The target is an NAD(P)H-binding protein from Cyanophyceae, or possibly one domain of it: MSIPCHVLVTGATGRTGSIVVQKLQQRPEQFTVRGFARSEQKVQDLFGTTDGFYFGDIRDSQSLEGAIAGCDALVILT

The starting binder is a nanobody, numbered sequentially rather than by an antibody scheme: DVQLQESGGGLVQAGGSLRLSCAASGSISDFLAMGWWRQAPGKEREFVARIDIFGRTSLADSVKGRFTISIDSAENTLALQMNRLKPEDTAVYYCFAYNEDSYWGQGTQVTVSS

Predicted structure:
Amino acid sequence: MSIPCHVLVTGATGRTGSIVVQKLQQRPEQFTVRGFARSEQKVQDLFGTTDGFYFGDIRDSQSLEGAIAGCDALVILT
Amino acid sequence: DVQLQESGGGLVQAGGSLRLSCAASGSISDFLAMGWWRQAPGKEREFVARIDIFGRTSLADSVKGRFTISIDSAENTLALQMNRLKPEDTAVYYCFAYNEDSYWGQGTQVTVSS
Repeated sequence: MSIPCHVLVTGATGRTGSIVVQKLQQRPEQFTVRGFARSEQKVQDLFGTTDGFYFGDIRDSQSLEGAIAGCDALVILT
Repeated sequence: DVQLQESGGGLVQAGGSLRLSCAASGSISDFLAMGWWRQAPGKEREFVARIDIFGRTSLADSVKGRFTISIDSAENTLALQMNRLKPEDTAVYYCFAYNEDSYWGQGTQVTVSS
């Protein structure tokens, strides 16, 4: 199967989360990465784009519902 | 705490080249990403290029094929090689680094005359 695995990574602007996102981005044929973070500005600063990112508070389940939809795997970082 | 200092800006004819450098006060290997942004008079600051912790690079469409971003580990500097410069590349160029917070240099002026 050649369809990429869709992975959500929370805490995407923290040290661990950003490293996980960047590692997955090295293999776009295997993974499609989606990020979740509080700060749109930090995402823009760190990744140069907000494409593929959702914004909200991880403790608010409504914030996460849209971000989780369609993902095959979750990397939850708090 | 983190200080970034750009150098290498100046006046250049269209079609020419410049190489910008950015020196960091701490180890450059500690940043999750580094890059260059620019701001022309009357315009918003815009993304130019970034390099991530794994060496993967991204460039704005307007500079692809003309600009190259790199890290010189021996000099502890970030560089931007700018070739085939156009008048629309005229701007203040800012060095940028990220490690959970954003750090910016003071900027260096690049002016491209026709």

The site covers two mostly helical stretches of the target, one from Thr13 to Gln26 and the other from Lys42 to Gly48. The binder's CDR1 meets the first, while CDR2 and CDR3 reach both. Every structure and effect described here is computed, and none has been confirmed by experiment. Each variant is compared with the baseline, the best design up to that point.

## Position 99

The first swap is asparagine 99 to aspartate, in CDR3, where the binder only grazes the target's Arg15. The score is essentially unchanged, and the starting design remains the baseline. Asp99 forms a salt bridge with Arg15, but an exposed charge pair may gain little over the same charges surrounded by water.

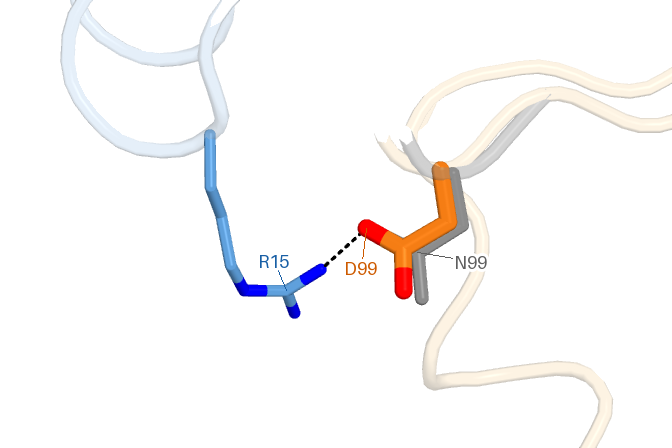
Asparagine 99 to aspartate beside Arg15, with the old side chain in gray, the new one in orange and the target in blue. These views use one predicted model apiece and draw its polar contacts as dashes; the text goes by what most predictions agree on, which may be fewer bonds.

## Positions 96 and 99

This variant combines phenylalanine 96 to leucine with asparagine 99 to aspartate. In CDR3, Phe96 rests against the target's Asp45, and Asn99 brushes its Arg15. Predicted affinity increases sharply, and both swaps enter the baseline.

Leu96 still meets Asp45, and Asp99 pairs with Arg15. The binder's Ser102 now packs against Asp45 too, while its framework residues Trp37 and Phe47 reach the target's Gln44 and Gly48, respectively. Since Asp99 alone changed little, the smaller leucine probably lets the surfaces settle closer, though it may need Asp99 to do so.

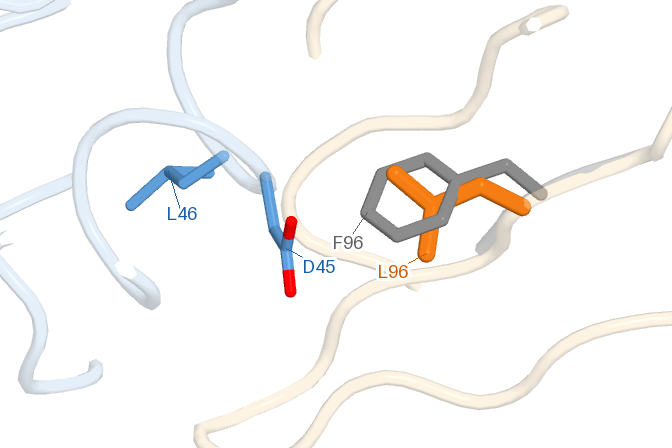
Phenylalanine 96 to leucine, with the target's Asp45 and Leu46.

## Position 30

In CDR1, Asp30 makes a backbone hydrogen bond with the target's Arg15. Changing aspartate 30 to asparagine leaves the score about level, so the baseline stands. The bond persists, which suggests it does not need a negative charge here.

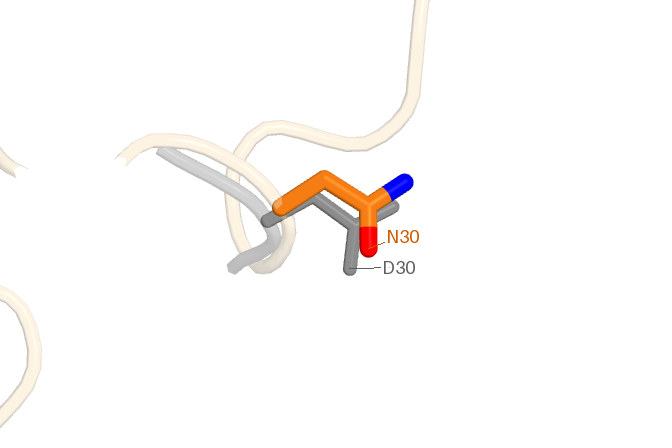
Aspartate 30 to asparagine, with no target residue near enough to draw.

## Position 54

Next comes phenylalanine 54 to methionine, in CDR2. The ring lies across the target's Ile19, Gln22, Lys23 and Gln26. The variant is a poorer predicted binder and is set aside. Met54 keeps Lys23 and Gln26 but loses Ile19 and Gln22, even as the binder's Arg56 gains Gln25. A slender, flexible chain seems to cover this helix less well.

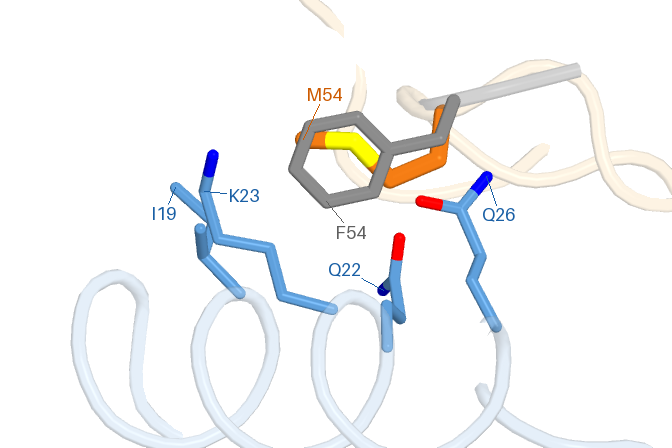
Phenylalanine 54 to methionine, with the target's Ile19, Gln22, Lys23 and Gln26.

## Position 58

Serine 58 to threonine alters a CDR2 residue with no stable contact to the target. The variant scores alongside the baseline and is not kept. Threonine makes no lasting contact either, so its extra methyl group presumably has nothing to act on.

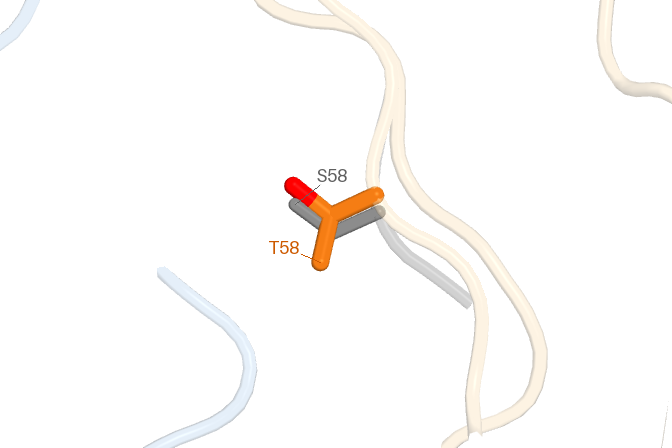
Serine 58 to threonine, with no target residue close enough to show.

## Position 52

The binder's Asp52, in CDR2, sits against the target's Gln22. Swapping aspartate 52 to glycine is predicted to boost binding, and this becomes the baseline. Gly52 hardly reaches Gln22, but the binder's Arg50 now packs against the target's Leu46, and its Arg56 against Gln25. Removing the side chain probably gives the loop room to move in.

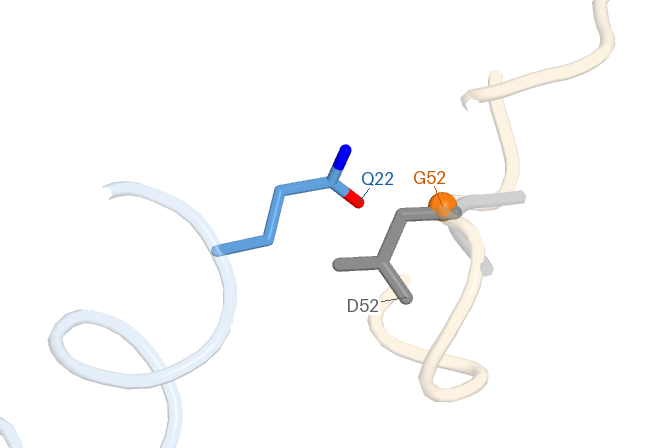
Aspartate 52 to glycine, next to the target's Gln22.

## Positions 30 and 100

Here aspartate 30 to phenylalanine comes with glutamate 100 to methionine. Asp30 has its backbone bond with the target's Arg15, while Glu100, in CDR3, lies against Gly14 and Arg15 and makes a backbone hydrogen bond with Lys42. The variant scores far below the baseline and is dropped. It has no reliable modelled pose. Losing acidic groups near a basic patch could be the cause, but neither swap can be singled out.

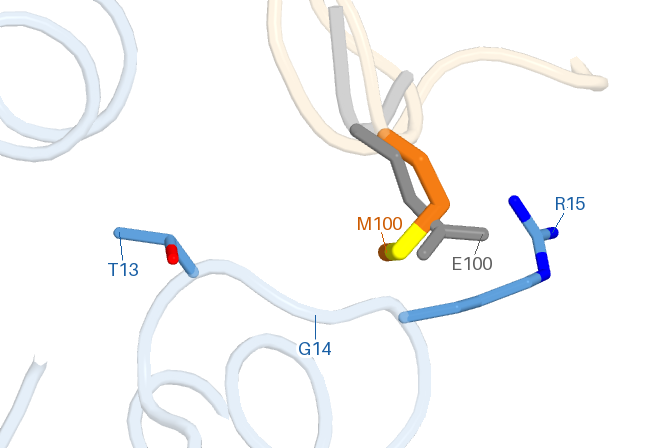
Glutamate 100 to methionine, laid onto the baseline's pose near the target's Thr13, Gly14 and Arg15.

## Positions 54 and 98

This variant pairs phenylalanine 54 to leucine with tyrosine 98 to serine. Phe54 covers the target's helix from Ile19 to Gln26. Tyr98, in CDR3, hydrogen-bonds to the backbone of the target's Thr13 and packs against Lys42 and Leu46. Predicted affinity decreases, and neither swap is kept.

Leu54 loses Ile19 but adds a backbone hydrogen bond with Gln26, and Ser98 retains only Leu46. The binder's Asp99 and Glu100 leave Arg15, while Asp99 and Asp101 gain backbone bonds with Lys42. CDR3 appears to shift, though this variant alone cannot say which swap costs more.

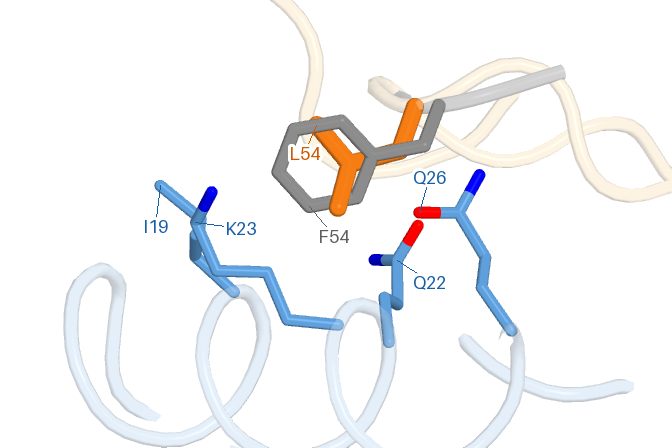
Phenylalanine 54 to leucine, with the target's Ile19, Gln22, Lys23 and Gln26.

## Positions 50 and 102

The swaps are arginine 50 to serine and serine 102 to asparagine. Arg50, in CDR2, hydrogen-bonds to the backbone of the target's Leu46 and packs against its Leu46 and Phe47. Ser102, in CDR3, touches and hydrogen-bonds to Asp45. The variant is markedly inferior by the score, so the baseline holds.

Asn102 preserves the Asp45 contacts, but Ser50 only skims its surroundings, and the binder's Asp101 loses its salt bridge with Lys42. The loss of arginine's reach is a plausible cause, although the swaps are not separated.

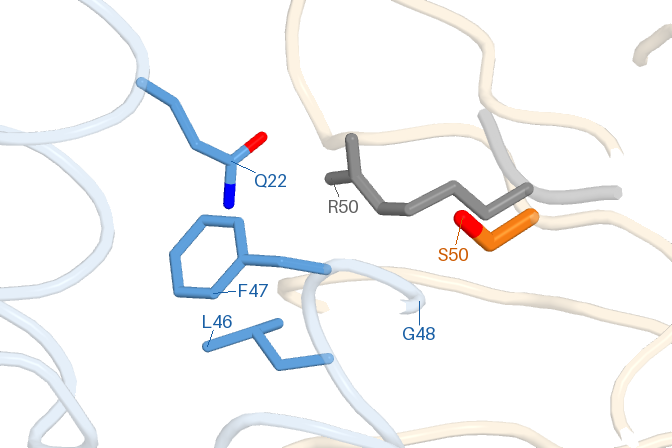
Arginine 50 to serine, with the target's Gln22, Leu46, Phe47 and Gly48.

## Positions 54 and 100

Phenylalanine 54 to glycine is joined by glutamate 100 to tyrosine. Phe54 spans the target's Ile19 to Gln26, and Glu100 meets its Gly14, Arg15 and Lys42. This is a much poorer predicted binder and is discarded. No dependable pose emerges. Stripping the packing from CDR2, replacing an acid with a ring in CDR3, or both could be responsible.

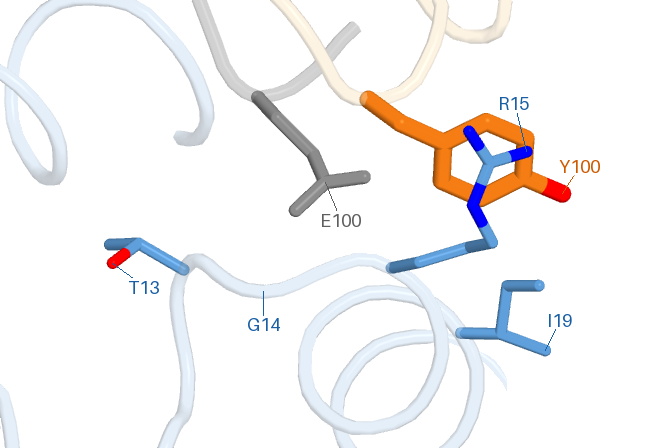
Glutamate 100 to tyrosine, with the target's Thr13, Gly14, Arg15 and Ile19.

## Position 32

Leu32, in CDR1, nestles against the target's Arg15, Ser18 and Ile19 and makes a backbone hydrogen bond with Gln22. Changing leucine 32 to isoleucine is predicted to diminish binding, so leucine stays. Ile32 keeps Arg15 and the bond, but trades Ser18 and Ile19 for Leu46. Branching nearer the backbone probably fits this helix less snugly.

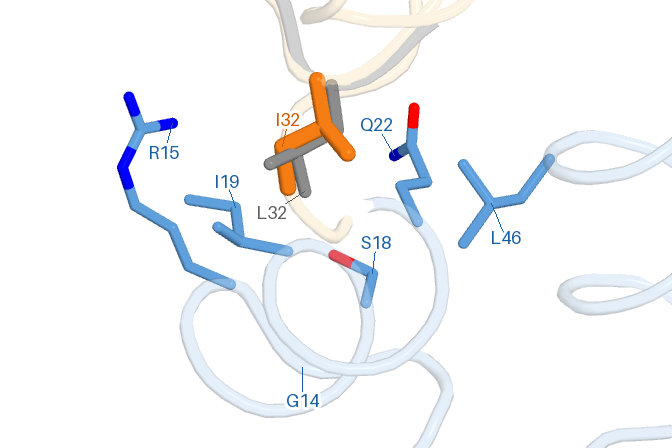
Leucine 32 to isoleucine, among the target's Gly14, Arg15, Ser18, Ile19, Gln22 and Leu46.

## Position 101

Aspartate 101 to leucine replaces a CDR3 residue that forms a salt bridge with the target's Lys42. Predicted affinity holds about steady, and the baseline is retained. Leu101 has no persistent target contact, so the bridge apparently contributes little.

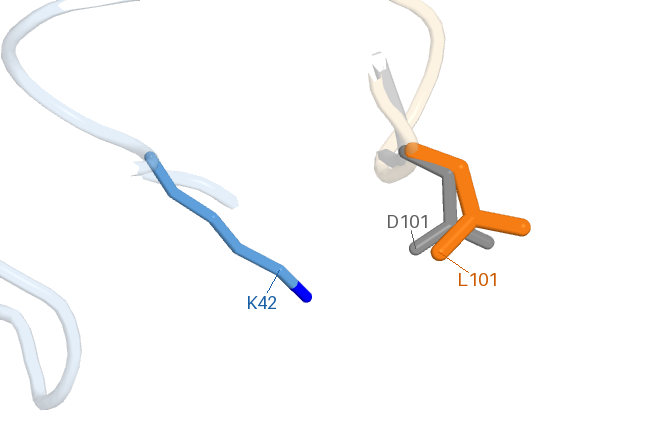
Aspartate 101 to leucine, beside the target's Lys42.

## Position 52 again

Gly52 makes only glancing contact with the target's Gln22. With glycine 52 to asparagine, the design scores far below the baseline, and glycine remains. Asn52 packs against Gln22 and hydrogen-bonds to it, but the binder's Leu32 and Ile53 lose their backbone bonds with that residue, and Arg56 leaves Gln25. The new side chain seems to compete for Gln22, displacing more useful interactions.

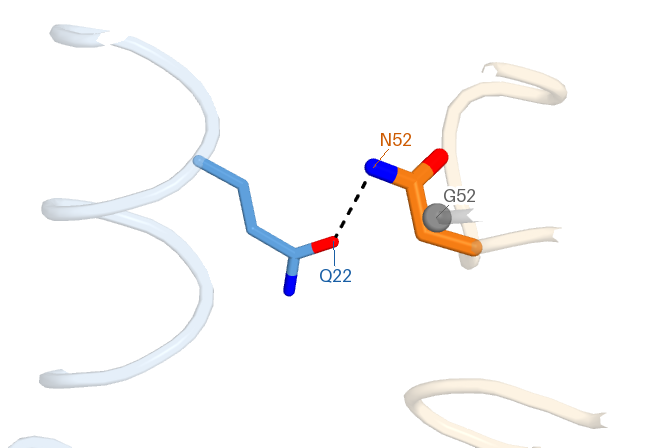
Glycine 52 to asparagine, next to the target's Gln22.

## Position 53

In CDR2, Ile53 makes a backbone hydrogen bond with the target's Gln22. Swapping isoleucine 53 to glutamine decreases predicted affinity steeply, and the swap is rejected. The variant cannot be placed with confidence. A backbone bond does not explain the side-chain preference, though isoleucine may help shape the loop.

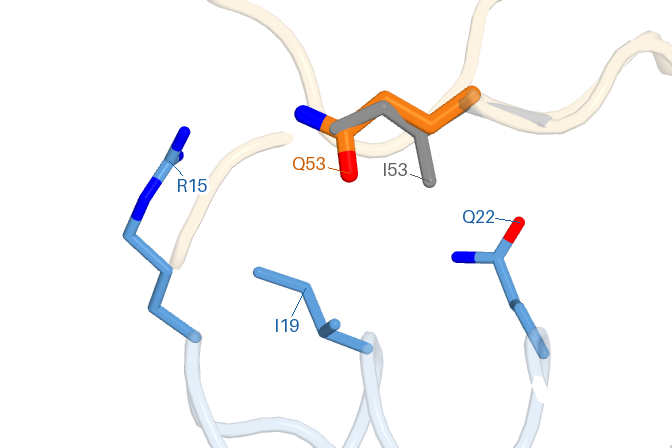
Isoleucine 53 to glutamine, laid onto the baseline's pose near the target's Arg15, Ile19 and Gln22.

## Position 102

Serine 102 to lysine changes the residue that touches and hydrogen-bonds to the target's Asp45. The result is far inferior by the score and is not carried forward. Lys102 forms a salt bridge with Asp45, but the binder's Tyr98, Glu100 and Asp101 all lose contacts with the target's Lys42. A long, positive side chain may crowd or repel that lysine.

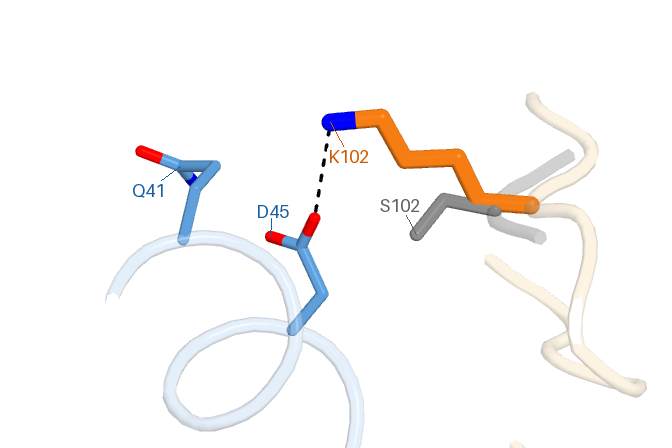
Serine 102 to lysine, with the target's Gln41 and Asp45.

## Positions 50 and 98

This variant carries arginine 50 to leucine and tyrosine 98 to leucine. Both original residues pack against the target's Leu46, and they hydrogen-bond to the backbone of Leu46 and Thr13, respectively. The pair is predicted to diminish binding greatly, leaving the baseline in place. There is no trustworthy pose to inspect. Leucine's side chain can supply neither bond, but each swap's share is unknown.

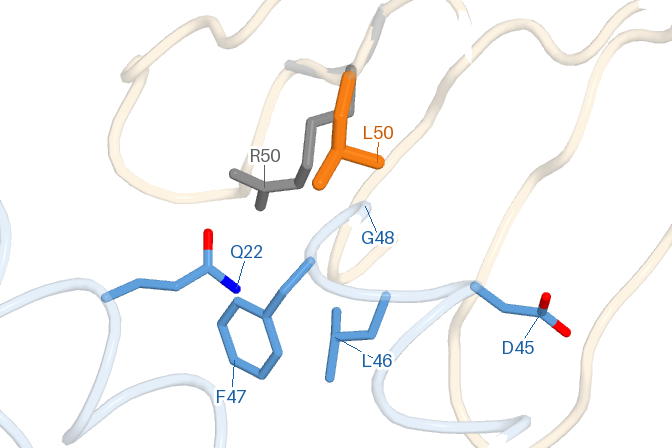
Arginine 50 to leucine, laid onto the baseline's pose near the target's Gln22, Asp45, Leu46, Phe47 and Gly48.

## Position 54 again

Now phenylalanine 54 to leucine is made alone, replacing the ring over the target's Ile19, Gln22, Lys23 and Gln26. It scores on a par with the baseline, which keeps phenylalanine. Leu54 loses Ile19 but, unlike methionine, holds Gln22 and adds a backbone bond with Gln26, which may compensate. This points to Ser98 as the likely liability in the earlier pairing.

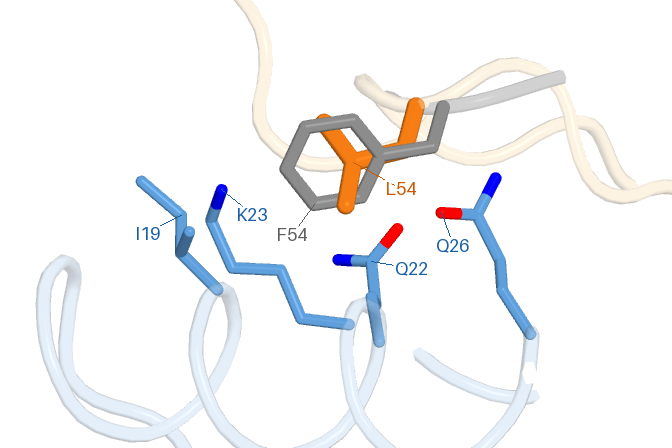
Phenylalanine 54 to leucine, facing the target's Ile19, Gln22, Lys23 and Gln26.

## Position 98

Tyrosine 98 to methionine replaces the residue linking the target's Thr13 backbone with Lys42 and Leu46. The variant is a far poorer predicted binder, and tyrosine stays. Met98 touches Asp45 and Leu46 but loses Thr13 and Lys42. The binder's Trp37, Leu96 and Asp99 also lose their partners, though Leu32 gains Leu46. Tyrosine's rigid ring and hydroxyl probably hold CDR3 in position.

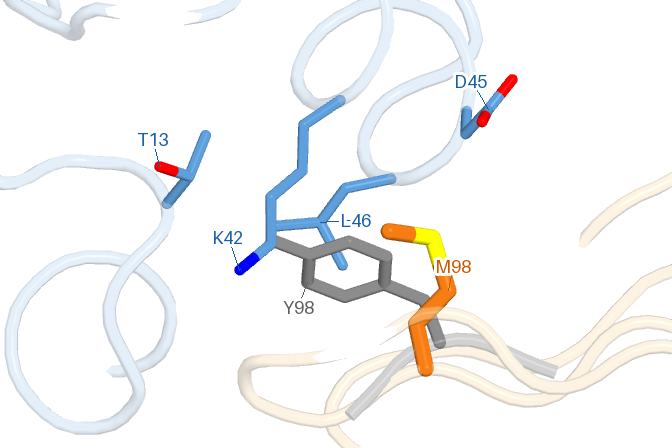
Tyrosine 98 to methionine, with the target's Thr13, Lys42, Asp45 and Leu46.

## What this target favors

The best design carries aspartate 52 to glycine, phenylalanine 96 to leucine and asparagine 99 to aspartate. It scores far above the start, with a confidently predicted interface.

Its sequence is: DVQLQESGGGLVQAGGSLRLSCAASGSISDFLAMGWWRQAPGKEREFVARIGIFGRTSLADSVKGRFTISIDSAENTLALQMNRLKPEDTAVYYCLAYDEDSYWGQGTQVTVSS

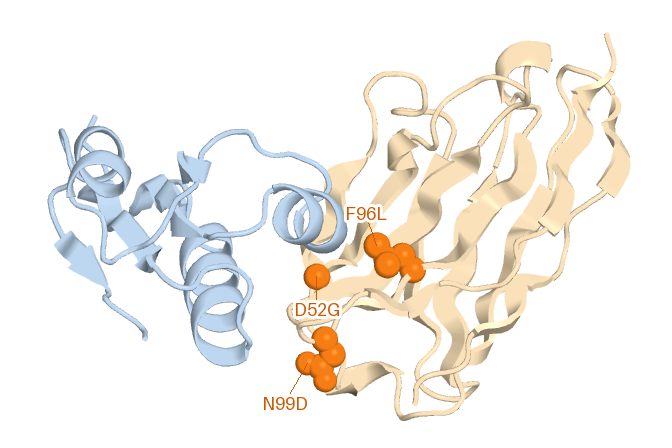
The final complex, with the target in pale blue, the binder in pale orange and the changed side chains as orange spheres.

Along the target's first helix, the predictions favor leucine at binder position 32, isoleucine at 53, and phenylalanine or leucine at 54. Glycine at 52 leaves the target's Gln22 free for backbone hydrogen bonds.

Toward the second helix, they favor tyrosine at binder position 98, a small polar serine at 102, and leucine at 96, which was tested only with Asp99. The binder's Arg50 and Glu100 look worth keeping, though each was changed only in paired swaps. Positions 30, 58 and 101 tolerate the single swaps tried.

The predictions argue against filling position 52, putting lysine at 102, or giving up Tyr98. Salt bridges alone are a poor guide here: close packing and hydrogen bonds involving the backbone appear to matter more.